# Reading a nanobody interface, substitution by substitution

The target is a flavin reductase like domain-containing protein from Bacteroidota.

Target sequence: MPDNQLSRKKPWNRVNLPVYSVSSMGHKPNMHICTYVSAVSMQPKRMMVAIYYGTQTIGNIEHTPRFVLQLLNETQYRLVNQLGKQSGKNIDKIGRLQKRKLLTEWNGYYILQEALAVMELHVLQQIDAGDHCMMLCDVTAYKNLNNGNVLTTNYLHEKGIIRI

Starting nanobody (VHH): QVQLVESGGGLVQAGGSLRLSCAASGFTISNSAIWWYRQAPGKEREWVAAIARKDDITWYADSVKGRFTISRDNAKNTVYLQMNSLKPEDTAVYYCNVDHLRPSGVIDNYWGQGTQVTVSA

Computed backbone of the complex, before any changes:
């Protein structure tokens, strides 16, 4: 029976969040979904990004403390399963995306050419936040790529990609 | 009193070679990731090569793969960019950029002032 009374979701699952993707180099190039993202300074422009310890991205950042944050386009919602659900496996995500001609290079990183925008983040400090490492970052470069609407967690739910 | 000083630029004919140096003072490059960038007049700065702080893993822009090699000498506190088979489109000011990890976990970023490379046809 559908529940149309008070929400049973935990408070942190009731928010609508922009959906980003992180692109990193280092030992093995990697790309994954990230929603634990917030702007935390206007001048200098800084972002706070929490990265799950189970990602290849953590190891890549140990090699070079930089990564690209990609603001995803609403039209990219079908990629979320491919980028997010098989984290931590020995799967060549970059190669599969290249074969589909979805990638280009920017500033030494692979990026999704249909994303709305990309920004290069330089890590200033890392803070252990439990199962994620919280990265305080300077925004050192950016590029707008396409017009469109920001992909959100509500949109993903609406499309049946995630259950919130 | 931190400095990064690039050197080794100059004028060279197409097909020639140059080795750029990026010498660091005021910090050690042994726990640093290093990036080379270049900027031609009227163009945006573009990335060229990088070397990781651990394991000295390197990677390169497609336009320079197989022609350029980044390396470091921790004893001399210096990073090198060996540039072979130079082309006129390699003409630019070349900059090194360093991410230095302090023991505290704080990461500093430093730029050099650049060195001019000119490749004549």
């Amino acid at each position: 029976m559908p529940d149309n009374q008070l929400s049973r979701k935990k408070p942190w699952n009731r928010v609508n969040l922009p959906v980003y993707s992180v692109s990193s180099m280092g030992h093995k190039p990697n790309m994954h979904i990230c929603t634990y993202v917030s702007a935390v300074s206007m001048q200098p422009k800084r972002m706070m990004v929490a990265i799950y310890y189970g990602t290849q991205t953590i190891g890549n950042i140990e090699h070079t403390p930089r990564f690209v944050l990609q603001l995803l386009n609403e039209t990219q919602y079908r990629l979320v399963n491919q980028l997010g659900k098989q984290s931590g496996k020995n799967i060549d995500k970059i190669g599969r995306l290249q074969k589909r001609k979805l990638l280009t290079e920017w500033n030494g990183y692979y990026i999704l050419q249909e994303a709305l925008a990309v920004m290069e983040l330089h890590v200033l400090q890392q803070i252990d936040a439990g199962d994620h490492c919280m990265m305080l970052c300077d925004v050192t470069a950016y590029k707008n790529l396409n017009n469109g609407n920001v992909l959100t967690t509500n949109y993903l739910h609406e499309k049946g990609i995630i259950r919130i | 009193q931190v400095q990064l000083v690039e050197s080794g630029g100059g004028l060279v004919q197409a097909g020639g070679s140059l080795r750029l140096s990026c010498a660091a003072s005021g910090f050690t490059i042994s726990n640093s990731a290093i990036w080379w960038y270049r900027q031609a007049p009227g163009k945006e700065r573009e990335w060229v090569a990088a070397i990781a702080r651990k394991d000295d893993i390197t990677w390169y822009a497609d336009s320079v793969k197989g022609r350029f090699t980044i390396s470091r000498d921790n004893a001399k506190n210096t990073v090198y960019l060996q540039m072979n088979s130079l082309k006129p489109e390699d003409t630019a000011v070349y900059y090194c950029n360093v991410d230095h990890l302090r023991p505290s976990g704080v990461i500093d970023n430093y730029w050099g002032q650049g060195t001019q490379v000119t490749v004549s046809a």

Numbering runs sequentially along each chain, without an antibody scheme. All structures and outcomes here are computed, so real binding may differ.

The site centers on target Glu62, His63, Thr64, Pro65 and Arg66, which run from a helix through a loop into a strand. Nearby lie the loops at Met25 to His27 and Asn107 to Gly108, and the strand from His122 to Gln126. The nanobody's CDR1 sits over Thr64, CDR2 faces the helix end, and CDR3 reaches Arg66 and that neighboring strand. Every substitution is in the nanobody.

## Ala33 to Gln and Ile57 to Gln

Is this design worth synthesizing for tighter binding? No, it is predicted to bind far worse than the start.

Ala33 originally rests against target Thr64, and Ile57 against His27 and His63. With both glutamines, the nanobody cannot be placed reliably. Long polar side chains may fit these close contacts poorly, though either could be responsible.

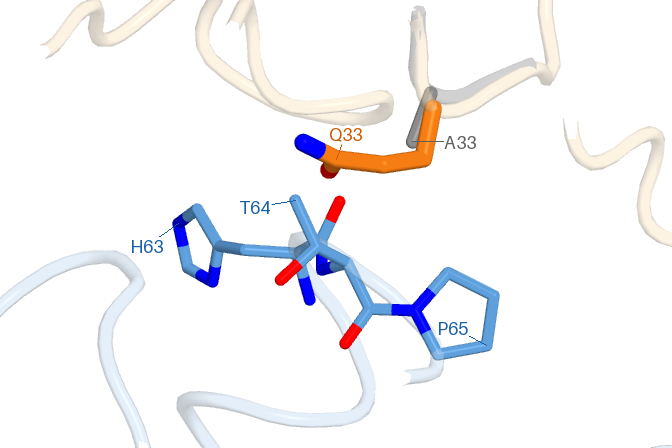
Ala33 to Gln, overlaid on the earlier pose near target His63, Thr64 and Pro65, with the old side chain gray, the new orange and the target blue. Here and below, any dashes link polar atoms that lie close in one sampled model; the text follows the consensus of the predictions, so the two can differ.

## Asp55 to Asn

If the budget covers only improvements, does Asp55 to Asn qualify? It doesn't; predicted binding falls sharply.

Asp55 hydrogen-bonds to target His63, whereas with Asn the binding position becomes uncertain. The two side chains have nearly the same shape, which suggests that the carboxylate matters at this stage.

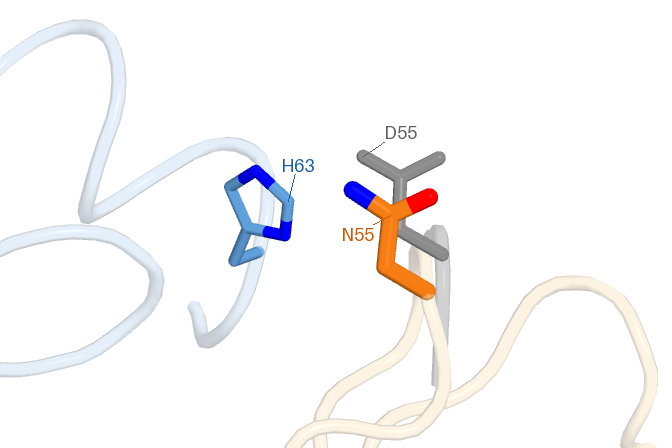
Asp55 to Asn beside target His63.

## Asp55 to Glu, Asp99 to Glu and Ile107 to Val

Do these substitutions damage binding? They do; modelled binding suffers badly.

Besides Asp55's bond, they put at stake Asp99's salt bridge with target Arg66 and Ile107's contacts with Pro65, Val123 and Leu124. No dependable complex emerges. Charge and hydrophobic character are preserved, so side-chain length may matter somewhere among the three.

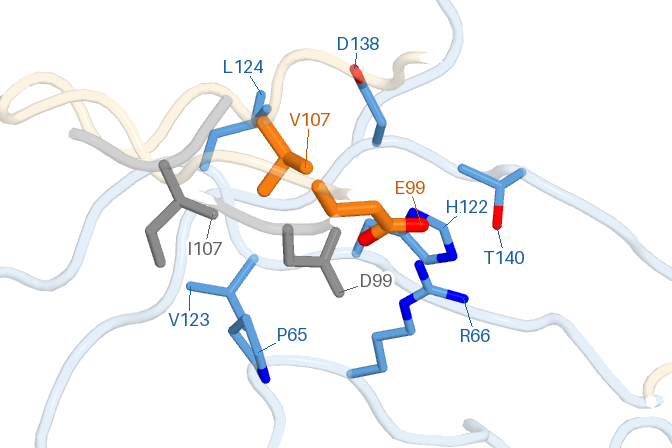
Asp99 to Glu and Ile107 to Val, overlaid on the earlier pose near target Pro65, Arg66 and His122 to Leu124.

## Ala52 to Gly, Lys54 to Gln and Asp99 to Thr

Is binding worse or better with this trio? Far worse, by prediction.

Ala52 lies against target His63, while Lys54 and Asp99 form salt bridges with Glu62 and Arg66. The new design has no trustworthy placement. Removing two charge pairs at once is a plausible cause, but no single substitution can be blamed.

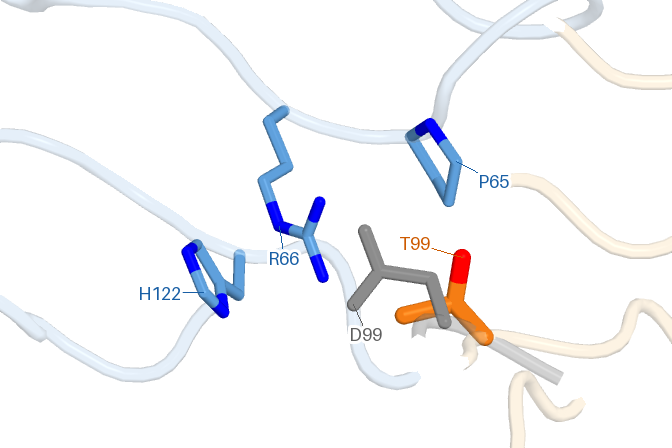
Asp99 to Thr near target Pro65, Arg66 and His122.

## Trp59 to Glu, Asn97 to Gln and Asn109 to Asp

How do these substitutions change binding? They severely erode it in the model.

Trp59 covers target Met25, Gly26 and Thr64, Asn97 hydrogen-bonds to Arg66, and Asn109 only grazes Arg66 and His122. The new contacts cannot be read with confidence, but glutamate seems a poor replacement for a broad aromatic surface.

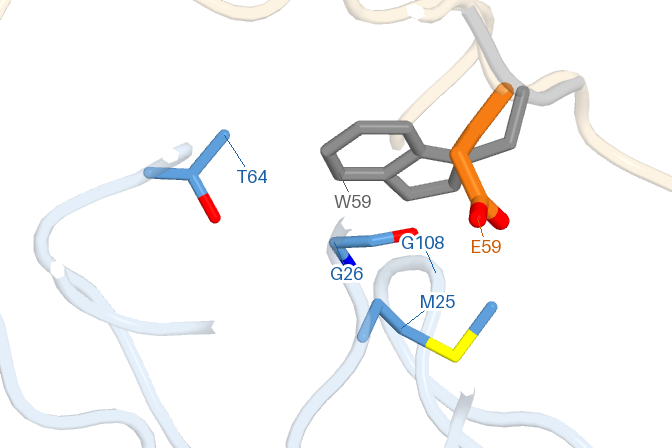
Trp59 to Glu, overlaid on the earlier pose near target Met25, Gly26, Thr64 and Gly108.

## Gly105 to Asn

What does Gly105 to Asn do to binding? It is expected to weaken it greatly.

Gly105 merely brushes target Leu124 and Gln125, yet Asn leaves the complex unsettled. Contacts do not explain this; CDR3 may need a backbone shape that glycine adopts most easily.

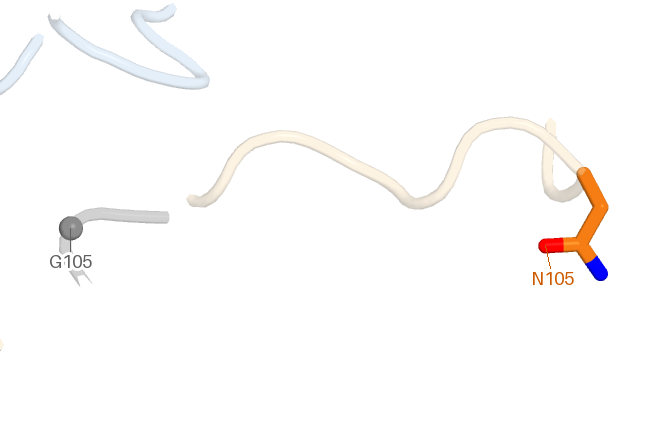
Gly105 to Asn, overlaid on the earlier pose, with no target residue close enough to draw.

## Ala52 to Asn, Ile57 to His and Trp59 to Tyr

Would this design be worth making? No, it is predicted to bind worse.

The original residues lie against target His63, His27 and the Met25 patch, and their replacements yield no clear arrangement. Extra polarity or the smaller ring at 59 could contribute. The starting nanobody remains the best design so far.

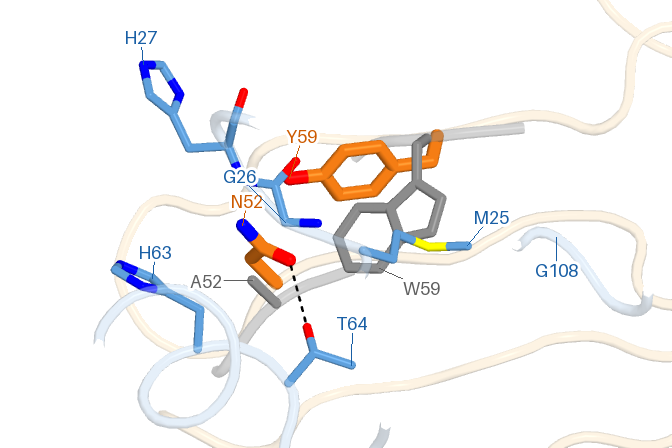
Trp59 to Tyr and Ala52 to Asn near target Met25 to His27, His63 and Thr64.

## Pro103 to Gly and Val106 to Tyr

Does this pair earn a place in a budget reserved for improvements? It does; predicted binding goes up.

Val106 only skims target Leu124, but Tyr106 lies against Gln125 and hydrogen-bonds to it. Nanobody Gly105 also gains a backbone bond with target Gln126. Some contacts disappear, including Lys54's salt bridge with target Glu62.

Position 103 has no lasting target contact before or after, though glycine may let the loop settle along the strand. Both substitutions carry forward.

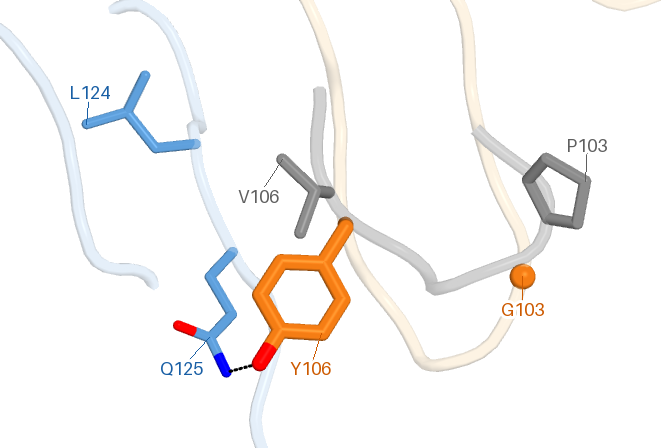
Val106 to Tyr and Pro103 to Gly, with target Leu124 and Gln125.

## Arg53 to Tyr and Asp55 to Ile

Do these two harm binding? Yes, the prediction is far worse than for the best design so far.

Arg53 hydrogen-bonds to the backbone of target Glu62 and pairs backbones with His63, Asp55's partner. After the swap, the placement is unreliable. Bulkier, more hydrophobic residues probably suit this polar helix end poorly.

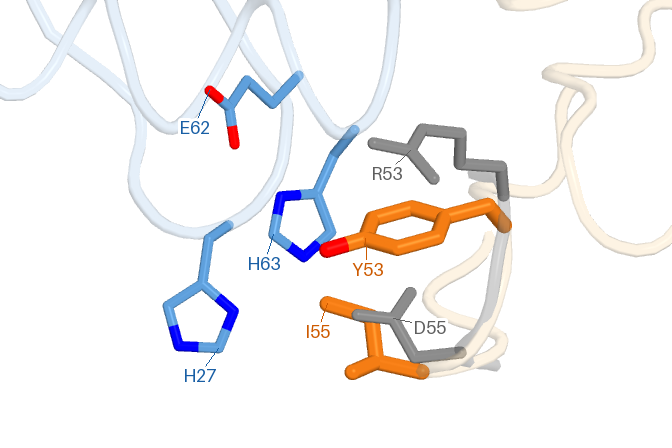
Arg53 to Tyr and Asp55 to Ile, overlaid on the earlier pose near target His27, Glu62 and His63.

## Ile34 to Val, Ala52 to Gly and Ile57 to Pro

Does binding come out worse or better here? Better, according to the model.

Ile57 by now touches only target His27, while Pro57 meets both His27 and His63. Gly52 keeps just a faint contact with His63, and position 34 stays off the target. Elsewhere, nanobody Trp35 gains a hydrogen bond to Thr64, and Asp55 now bonds to His27.

A compact proline ring and extra room at 52 may seat CDR2 better, although the credit cannot be divided. All three are kept.

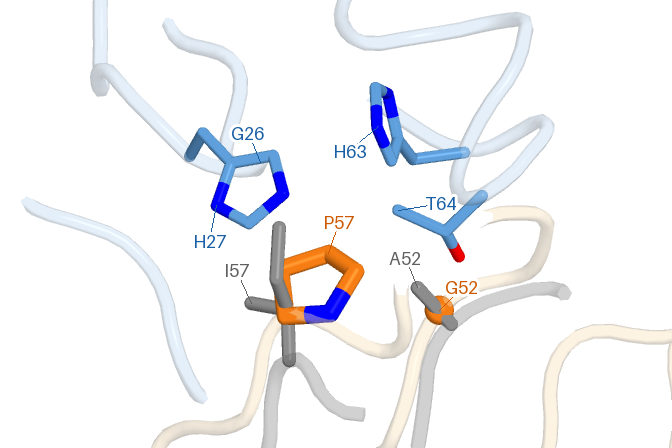
Ile57 to Pro and Ala52 to Gly near target Gly26, His27, His63 and Thr64.

## Trp35 to Phe, Arg53 to Lys and Asp55 to Glu

How do these conservative substitutions affect binding? They erode predicted binding heavily.

Phe35 still meets target Thr64 and Arg66 and adds Met25, but it loses Tyr109 and lacks the ring NH to bond with Thr64. Glu55 loses hold of His27, while Lys53 preserves arginine's contacts. Positions 35 and 55 are therefore the likelier causes.

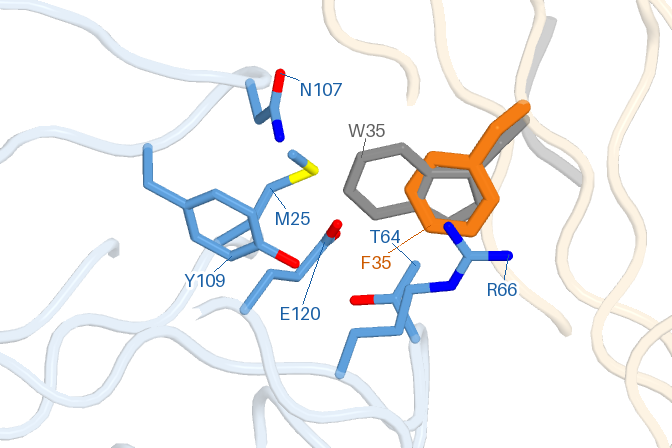
Trp35 to Phe among target Met25, Thr64, Arg66 and Tyr109.

## Asn97 to Trp, Asp99 to Tyr and Tyr106 to His

What do these new rings do to binding? They weaken it markedly in the prediction.

Asn97 and Asp99 both engage target Arg66, and Tyr106 holds Gln125. The altered nanobody finds no convincing fit. Two large aromatics may crowd Arg66 while depriving it of polar partners.

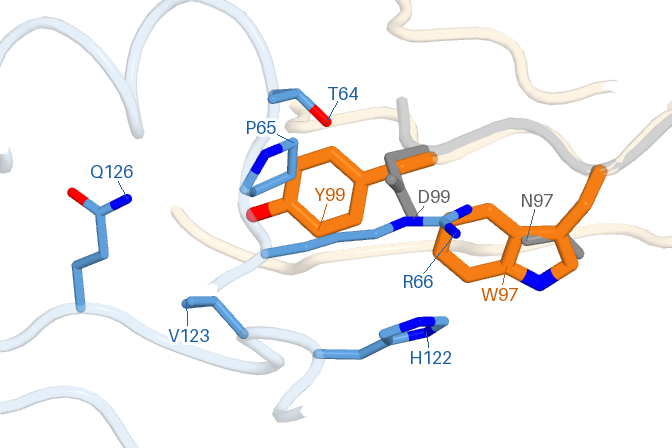
Asp99 to Tyr and Asn97 to Trp, overlaid on the earlier pose near target Pro65, Arg66 and His122.

## Asn109 to Trp

Is Asn109 to Trp worth synthesizing? Likely yes; it is predicted to bind better.

Where Asn109 hardly reaches target Arg66 and His122, Trp109 lies against both and Pro65, and hydrogen-bonds to the backbone of Val123. Tryptophan offers a broad face and a hydrogen-bond donor together, which apparently outweighs the loss of Asp99's salt bridge with Arg66. This substitution joins the best design so far.

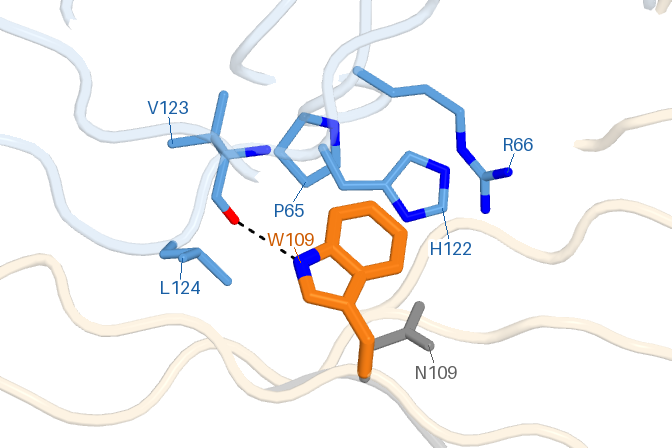
Asn109 to Trp beside target Pro65, Arg66 and His122 to Leu124.

## Asp55 to Ala, Pro57 to Leu and Gly105 to Phe

With funds only for improvements, does this design qualify? It doesn't; computed binding goes down.

Asp55, by now only lightly touching target His27 and His63, loses even that as alanine. Leu57 keeps both histidines but loses Gly26, and Phe105 retains the backbone bond with Gln126 without adding contacts. Other contacts shuffle, leaving the cause unclear.

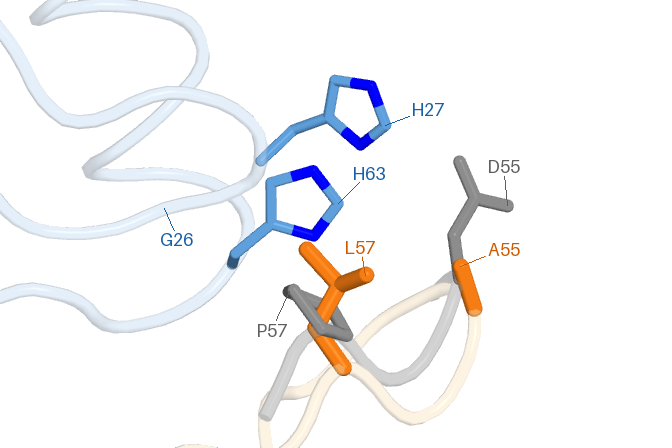
Pro57 to Leu and Asp55 to Ala near target Gly26, His27 and His63.

## Ala33 to Asn, Gly105 to Asp and Tyr106 to Asn

Do these substitutions hurt binding? They do; it is expected to suffer greatly.

The original residues touch target Thr64, Gln126 and Gln125 respectively, and without them the complex is poorly defined. Crowding at 33, lost flexibility at 105 or the missing ring at 106 could each contribute.

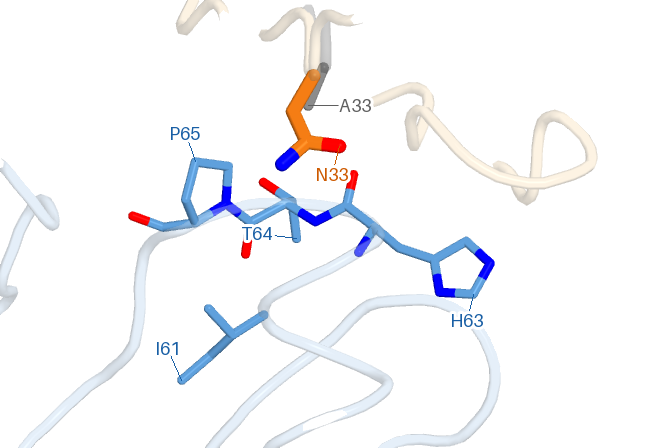
Ala33 to Asn, overlaid on the earlier pose near target Ile61, His63, Thr64 and Pro65.

## What this target wants from a binder

The best design overall carries Ile34 to Val, Ala52 to Gly, Ile57 to Pro, Pro103 to Gly, Val106 to Tyr and Asn109 to Trp. It is predicted to bind far better than the start, with a confidently modelled interface.

Final sequence: QVQLVESGGGLVQAGGSLRLSCAASGFTISNSAVWWYRQAPGKEREWVAAIGRKDDPTWYADSVKGRFTISRDNAKNTVYLQMNSLKPEDTAVYYCNVDHLRGSGYIDWYWGQGTQVTVSA

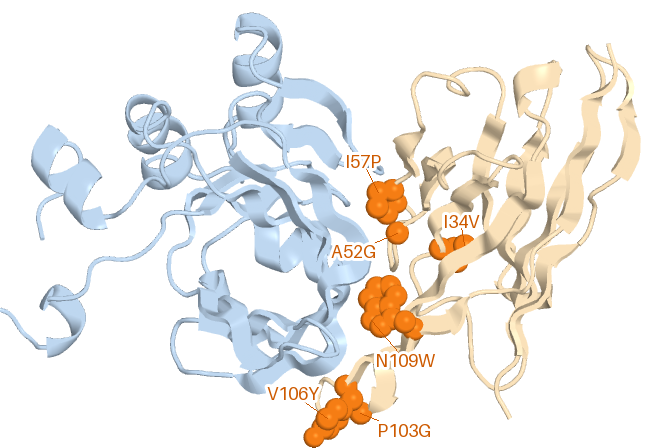
The final complex, with the target pale blue, the nanobody pale orange and substituted side chains as orange spheres.

The predictions favor aromatics that combine surface contact with a hydrogen bond: nanobody Trp35 at target Thr64, Trp59 across Met25, Gly26 and Gly108, Tyr106 at Gln125, and Trp109 between Pro65 and His122. Nanobody Gly105 and Ile107 pair backbones with the target strand, while Tyr37 and Asn97 give target Arg66 polar partners.

At the helix end, the favored design keeps Arg53 and Lys54 facing target Glu62, with compact Pro57 against the two histidines and small Ala33 over Thr64.

The predictions argue most directly against Asn in place of Asp55 or Gly105, and every other design altering either position also fares worse. Larger polar residues at 33 and bulky rings at 97 and 99 look unfavorable too, though that evidence comes only from combined substitutions.